Mutating a minibinder against a Streptomyces DUF3558 protein

The target is a DUF3558 domain-containing protein from Streptomyces.

Target sequence: MNTPTTRKTAAVALAAAGLLSLAGCSGGGREYAVPHRICDVPMPGSVVEPLLPDGEKLHQSRRLIDDDGTVTGCQTVVVDGPLAVSVDITELDEPLTEDDRHSSLESLEHARNVHMSGTHWAVQGDNRLHLSTPCGTKAADSLSFRFSFAEKAEGAEVTRDTTLRFAKEFVQGEKKKEGCTVR

Starting binder sequence: MREEIRELGALVADGLQERYRQRGIDPEDVYYNLADPFVADPLKKFIAEKYGANPDEVIEAMKAYLKARQ

Folding the sequences together gives this model.
Amino acid sequence: MNTPTTRKTAAVALAAAGLLSLAGCSGGGREYAVPHRICDVPMPGSVVEPLLPDGEKLHQSRRLIDDDGTVTGCQTVVVDGPLAVSVDITELDEPLTEDDRHSSLESLEHARNVHMSGTHWAVQGDNRLHLSTPCGTKAADSLSFRFSFAEKAEGAEVTRDTTLRFAKEFVQGEKKKEGCTVR
Amino acid sequence: MREEIRELGALVADGLQERYRQRGIDPEDVYYNLADPFVADPLKKFIAEKYGANPDEVIEAMKAYLKARQ
């Protein structure tokens, strides 16, 4: 009966589910709702939720990249708290090279090559992931992505599995948003 | 906190906010972006190289300066 009145809400139809979500965050946990869009890409809540640190509120924003405008940077942070996820997306005239892959293997902590369907290559470290993938438009033959996730943040389950699952979904969603013609 | 570090934090924060403005990005987001190593790591390098100052101290000063202005 005493449901919150925010207009946003599937909460009207699913008030009990919303309340259960809040109750599940007791003990200094996550007090904000799981977003279903990250950097303006629709994302399944089940893929996002494991990466979210404890805290009261999220803030999503763009960030400055000191490039010629071919790079888009965006982040999701806990207000007055840690990063949840940050992404750089670069439009490229040609794929990142083998030298770029090796550079990623050298720079990321405990880095290894990983398989991601539809990518030229992907390199995963402890809480970062870099990749190159085809796109096939005039503006972007390919895209590269750099992901950073929470490091040692309470409440977040940042693992190689959770971050890889997130990256797979995000890359697919971003390719749709960009209008890429190649899978 | 030393006054020199506070002044440097304000200087760097103001500069970064102006760059955000020029690129059409909300300058208030500088504060939030400092939690992001994609922002913080190159900024630390810049602070150390350009000013010879402790980057962690300057970034904390930037955070305090920006927070106070919210």

All structures here are computed, so every effect on binding is a prediction and not a measurement.

The starting binder is the first working design, and each mutant is made from and compared with the working design of the moment. Methionine in place of Leu16, in the binder's first helix, is predicted to be tolerated. The leucine only grazes the target's Leu64, and the methionine makes no lasting contact with the target. The position appears to contribute little to the interface, so exchanging one hydrophobic side chain for another matters little. The working design keeps Leu16.

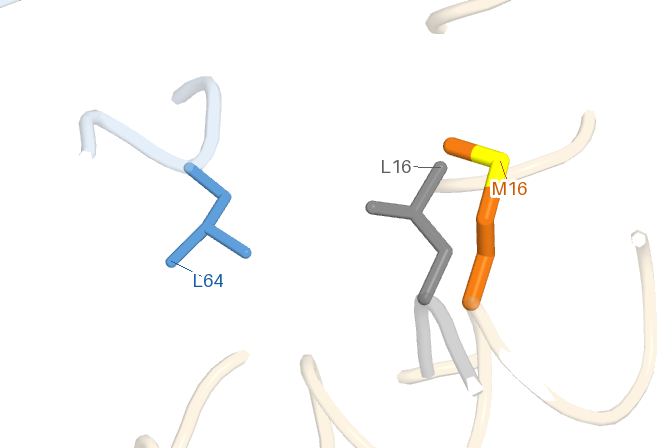
Methionine in place of Leu16, near the target's Leu64, with the old side chain in gray, the new one in orange and target residues in blue. Dashes in these pictures mark polar contacts in a single prediction; only those that persist from model to model count as bonds in the text.

Lysine in place of Arg23, further along the same helix, comes out about level in the prediction. The arginine rests against the target's Leu64 and donates a hydrogen bond to the backbone of Ile65. Lysine keeps the packing and loses the hydrogen bond. Both residues carry a positive charge on a long aliphatic stem, and those shared features may matter more than this particular bond. With nothing gained, Arg23 stays.

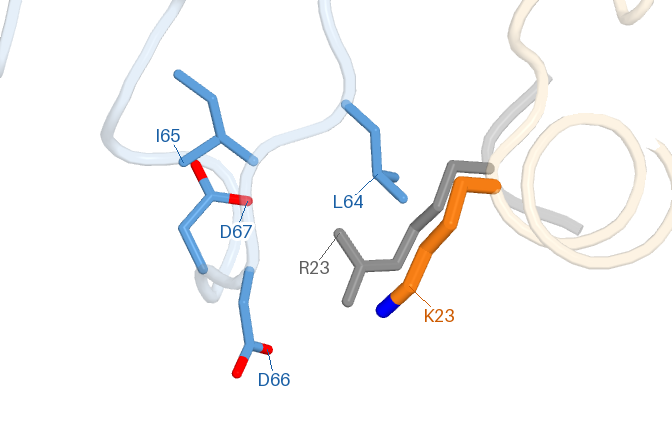
Lysine in place of Arg23, with the target's Leu64, Ile65, Asp66 and Asp67.

Valine in place of Tyr31, in the second helix, is predicted to be damaging. The tyrosine forms a hydrogen bond with Asp80 in a target loop, whereas the valine has no persistent partner on the target. A short, nonpolar side chain can neither reach as far nor donate to a carboxylate, which probably accounts for the loss. Tyr31 is retained.

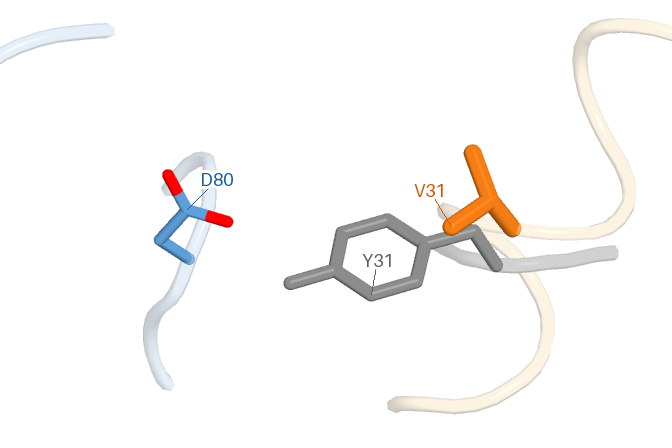
Valine in place of Tyr31, with the target's Asp80.

Histidine in place of Tyr32, the next residue in that helix, is predicted to be tolerated. The tyrosine lies across the target's His59, Val77 and Val79. The smaller histidine ring still meets His59 and Val79 but no longer covers Val77. A flat ring over part of this patch seems to be enough, although it brings no advantage, and the working design keeps Tyr32.

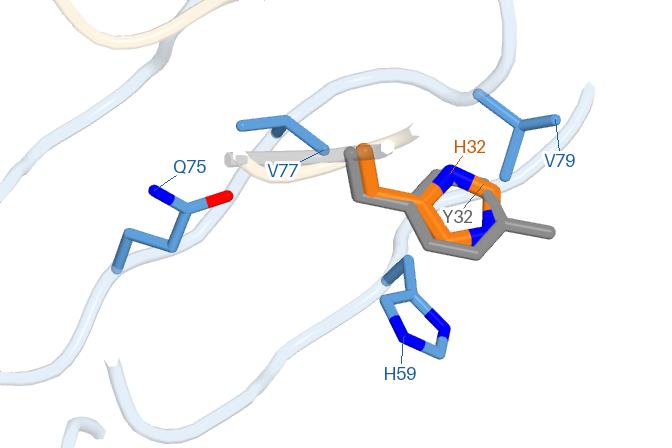
Histidine in place of Tyr32, with the target's His59, Gln75, Val77 and Val79.

Serine in place of Asp41, in the third helix, is predicted to destabilize the complex. The aspartate forms a salt bridge with the target's Arg128, and the short, neutral serine makes no stable contact. The binder's Phe38 also loses touch with the target's Ser86. New interactions appear along the first helix, where Arg19 and Arg23 pair with the target's Asp67 and Tyr20 forms a hydrogen bond to the backbone of the target's Leu64. They apparently do not make up for the missing charge opposite Arg128, and Asp41 remains.

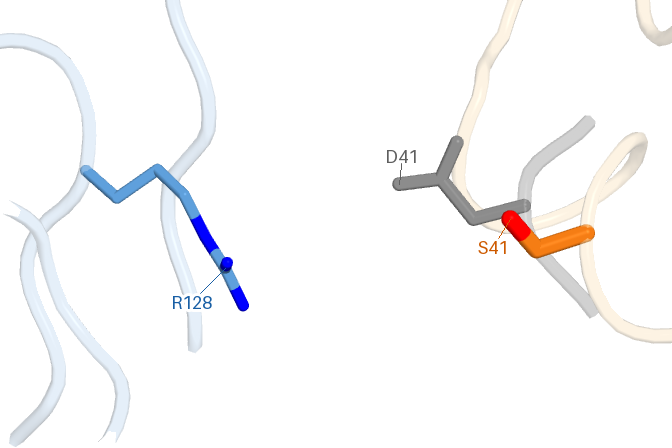
Serine in place of Asp41, with the target's Arg128.

Tyrosine in place of Asp36, in the loop between the second and third helices, comes out behind in the prediction. The aspartate forms a salt bridge with the target's Arg63, a hydrogen bond with Ser86 and a packing contact with Leu83. The tyrosine instead lies against the target's Val77 and bonds to the backbone of Gly81, and the binder shifts on the target. In the new position, binder residues Asp29 and Asn33 bond to the backbone of the target's Arg62, and Arg19 pairs with the target's Asp67. However, the binder's Tyr31 and Lys67 both let go of the target's Asp80. A bulky neutral ring seems a poor substitute for a compact carboxylate here, and the mutation is discarded.

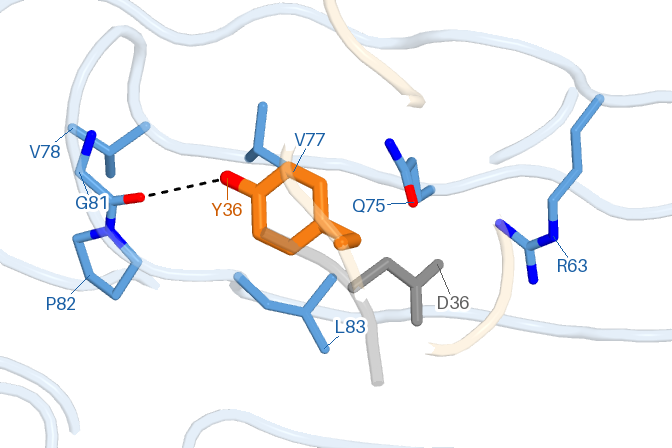
Tyrosine in place of Asp36, with the target's Arg63, Gln75, Val77, Val78, Gly81, Pro82 and Leu83.

Alanine in place of Asn33, in the second helix, is predicted to be advantageous. The asparagine forms a hydrogen bond with the target's Ser61 and presses against Arg63, while the alanine merely brushes Gln75. The contacts alone do not explain the gain. Alanine favors a helix more than asparagine does, and a methyl group may fit this spot more easily than an amide that must shed its water. A hydrogen bond in a model is not necessarily worth keeping. The mutant carrying Ala33 becomes the working design.

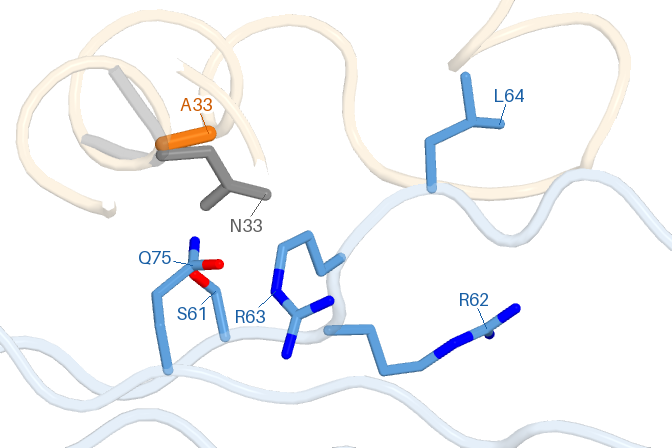
Alanine in place of Asn33, with the target's Ser61, Arg62, Arg63, Leu64 and Gln75.

Tyrosine in place of Phe38, in the third helix, is predicted to be damaging. The phenylalanine nestles among the target's Arg63, Ser86, Arg128, Arg146, Phe147 and Ser148. Tyrosine keeps Arg128, Arg146 and Ser148 and adds a hydrogen bond to His130, but gives up the others. Elsewhere, the binder's Val39 leaves the target's Arg63, Arg19 moves from the target's Leu64 to Asp67, and Arg23 bonds to the backbone of the target's Gly69. The site seems to suit a plain hydrophobic ring, and satisfying an extra hydroxyl may draw that ring out of its seat. Phe38 is kept.

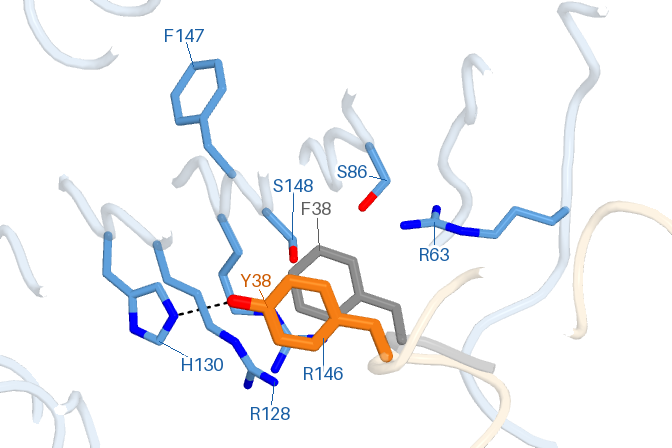
Tyrosine in place of Phe38, with the target's Arg63, Ser86, Arg128, His130, Arg146, Phe147 and Ser148.

Glutamate in place of Asp36 comes out far behind in the prediction. In the working design, this loop aspartate pairs with the target's Arg63, bonds to Ser86 and sits against Gln75 and Leu83. The mutant cannot be placed reliably on the target, so its contacts cannot be interpreted. Because glutamate preserves the charge and adds only a methylene group, the result suggests that the exact placement of the carboxylate matters, either to the target or to the shape of the binder's own loop. Asp36 stays.

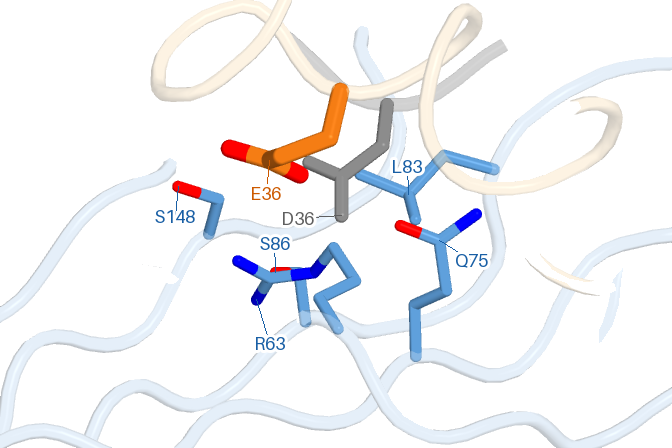
Glutamate in place of Asp36, with the target's Arg63, Gln75, Leu83, Ser86 and Ser148.

Tyrosine in place of Lys67, in the binder's fourth helix, is predicted to destabilize the complex. The lysine forms a salt bridge with the target's Asp80, which the tyrosine only skims. The likely cost is the loss of a flexible, positively charged partner for that carboxylate. Together with the result at Tyr31, this suggests that Asp80 is a useful anchor for the binder. The working design retains Lys67.

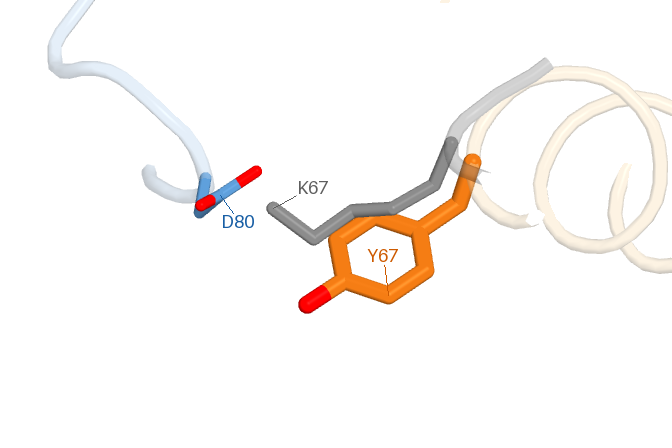
Tyrosine in place of the binder's Lys67, with the target's Asp80.

Tyrosine in place of Arg19, in the first helix, leaves the prediction essentially unchanged. The arginine lies along the target's Leu64 and forms a salt bridge with Asp66, whereas the tyrosine makes only glancing contact with Ile65. The contacts do not show why so little is lost. Salt bridges exposed to water often contribute little, and this may be one of them, unlike those made by the binder's Asp41 and Lys67. Arg19 is left in place.

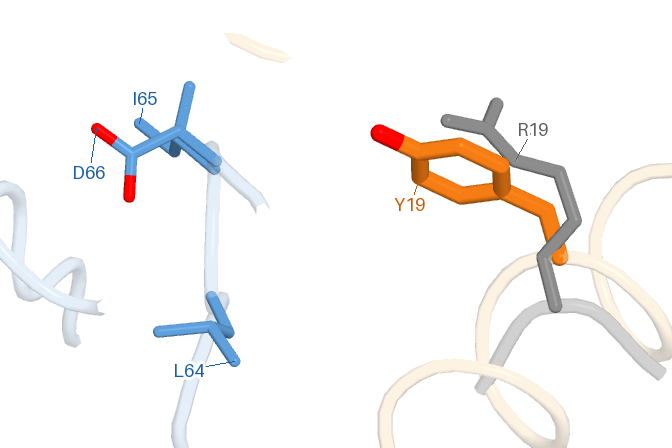
Tyrosine in place of Arg19, with the target's Leu64, Ile65 and Asp66.

Phenylalanine in place of Val39, in the third helix, is predicted to stabilize the complex. Both side chains pack against the target's Arg63, so the gain involves no new partner. An aromatic ring offers an arginine a broader surface than valine does and can interact favorably with its positive charge, which may explain the improvement. Phe39 joins Ala33 in the working design.

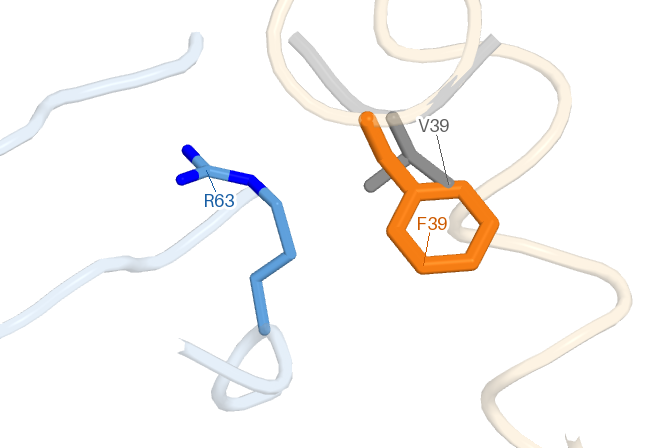
Phenylalanine in place of Val39, with the target's Arg63.

Aspartate in place of Phe38 is predicted to be severely damaging. The ring's broad contact with the target, from Arg63 and Ser86 across to Arg146 and Phe147, gives way to a salt bridge with Arg128 and a hydrogen bond with Ser148. The binder's Asp41 loses its own salt bridge to Arg128, so one ion pair simply replaces another, and a new contact between the binder's Ala35 and the target's Val77 does not compensate. Although arginines line this site, both mutations at position 38 suggest that it favors a nonpolar ring over added polar interactions. The mutant is set aside.

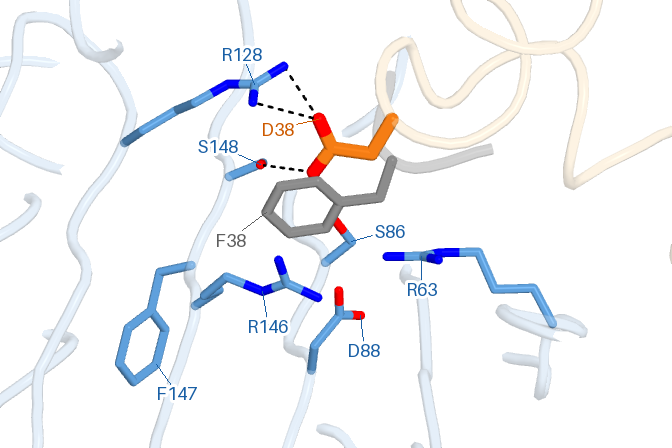
Aspartate in place of Phe38, with the target's Arg63, Ser86, Asp88, Arg128, Arg146, Phe147 and Ser148.

Phenylalanine in place of Tyr20, in the first helix, comes out behind in the prediction. In the current working design, the tyrosine both packs against the target's Leu64 and forms a hydrogen bond with its backbone. Phenylalanine preserves only the packing, and the binder's Phe38 also loses contact with the target's Arg128. Since the side chains differ by just a hydroxyl, the backbone hydrogen bond is the likeliest source of the difference. The same group that is unwelcome at position 38 appears useful here, and Tyr20 is kept.

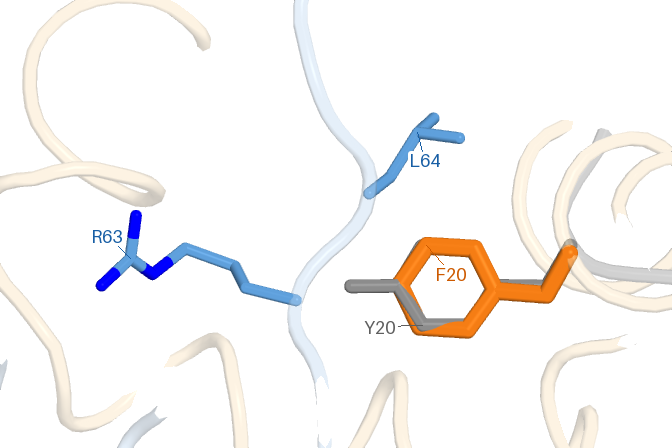
Phenylalanine in place of Tyr20, with the target's Arg63 and Leu64.

Glycine in place of Ala35, at the end of the second helix, is predicted to destabilize the complex greatly. The alanine lightly touches the target's Val77, Gly81, Pro82 and Leu83, and the glycine keeps none of these contacts. The binder's Ile25 gains contact with the target's Arg62, but Pro37 comes away from the target's Leu83, and Phe38 and Asp41 both disengage from the target's Arg128. The effect is larger than such light contacts would suggest. Glycine makes a backbone more flexible, so it may loosen the segment that positions these neighboring residues. Ala35 remains.

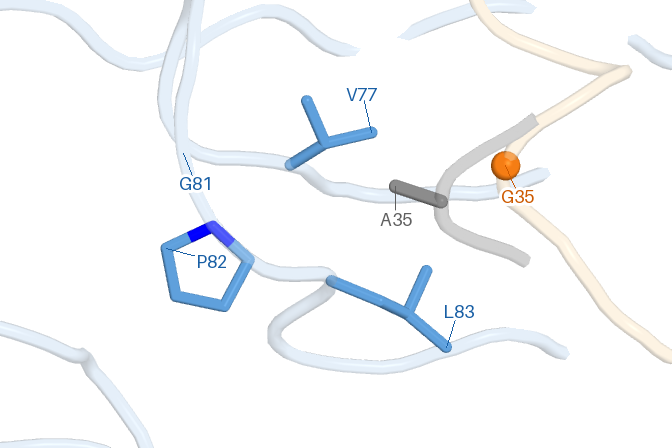
Glycine in place of Ala35, with the target's Val77, Gly81, Pro82 and Leu83.

Alanine in place of Asp36 is predicted to be strongly damaging. The alanine still touches the target's Arg63, but the salt bridge, the hydrogen bond to Ser86 and the contact with Leu83 all disappear. Nearby, the binder's Pro37 moves from the target's Leu83 to Arg128, and Phe38 loses the target's Arg63 and Arg128. New contacts from the binder's Ala33 to Arg63, and from its Arg23 to the target's Asp67, do not rescue the mutant. With tyrosine, glutamate and alanine all unfavorable, this loop position seems to need both the charge and the short reach of aspartate. Asp36 is retained.

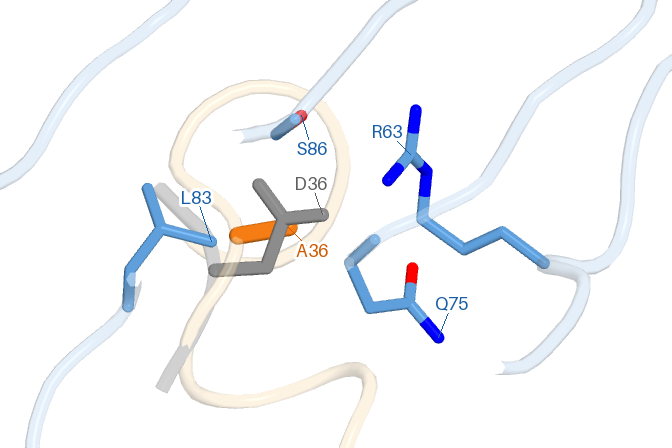
Alanine in place of Asp36, with the target's Arg63, Gln75, Leu83 and Ser86.

Leucine in place of Asp29, in the second helix, falls far behind in the prediction. The aspartate forms a hydrogen bond with the target's His59 and rests against Ser61. With leucine, the modeling finds no dependable arrangement of the complex, so any explanation is tentative. Leucine is similar in shape but has no hydrogen-bond acceptor, and it would present a hydrophobic group to polar partners. The working design keeps Asp29.

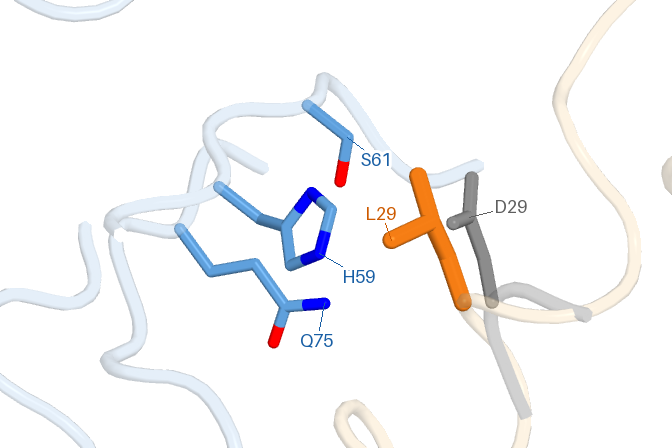
Leucine in place of Asp29, with the target's His59, Ser61 and Gln75.

The best design overall carries alanine in place of Asn33 and phenylalanine in place of Val39. It comes out far ahead of the starting binder in the prediction, and its interface is modeled with confidence.

Final binder sequence: MREEIRELGALVADGLQERYRQRGIDPEDVYYALADPFFADPLKKFIAEKYGANPDEVIEAMKAYLKARQ

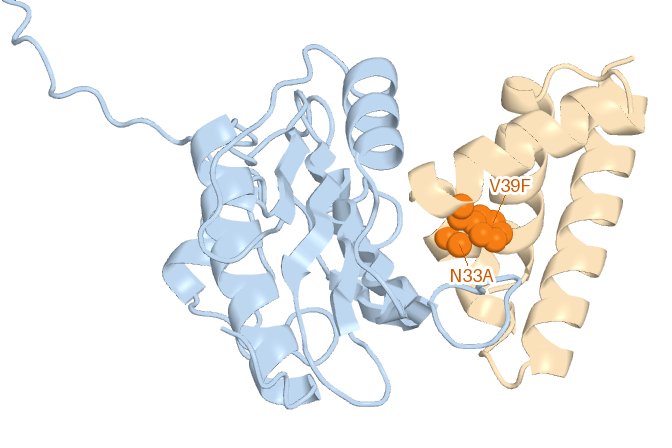
The whole final complex, with the target in pale blue, the binder in pale orange and the side chains that differ from the start as orange spheres.

For this target, the predictions favor an interface built around binder positions 35 to 41. Position 36 calls for aspartate, which pairs with the target's Arg63 and bonds to Ser86, and position 38 for phenylalanine, seated among the target's Arg63, Arg128, Arg146 and their neighbors. Supporting them are alanine at 35, an aromatic ring at 39 against Arg63, and a negative charge at 41 opposite Arg128. Around this center, the models favor aspartate at 29 for the target's His59, a small alanine at 33, tyrosine at 20 for the backbone of the target's Leu64, and tyrosine at 31 with lysine at 67 for the target's Asp80. Binder positions 16, 19, 23 and 32 each tolerate the one substitution tried.

The changes predicted to cost most are glutamate or alanine at 36, aspartate at 38, glycine at 35 and leucine at 29. The predictions also argue against tyrosine at 36 or 38, and against removing the polar groups at 20, 31, 41 and 67 that meet the target's backbone or charged side chains.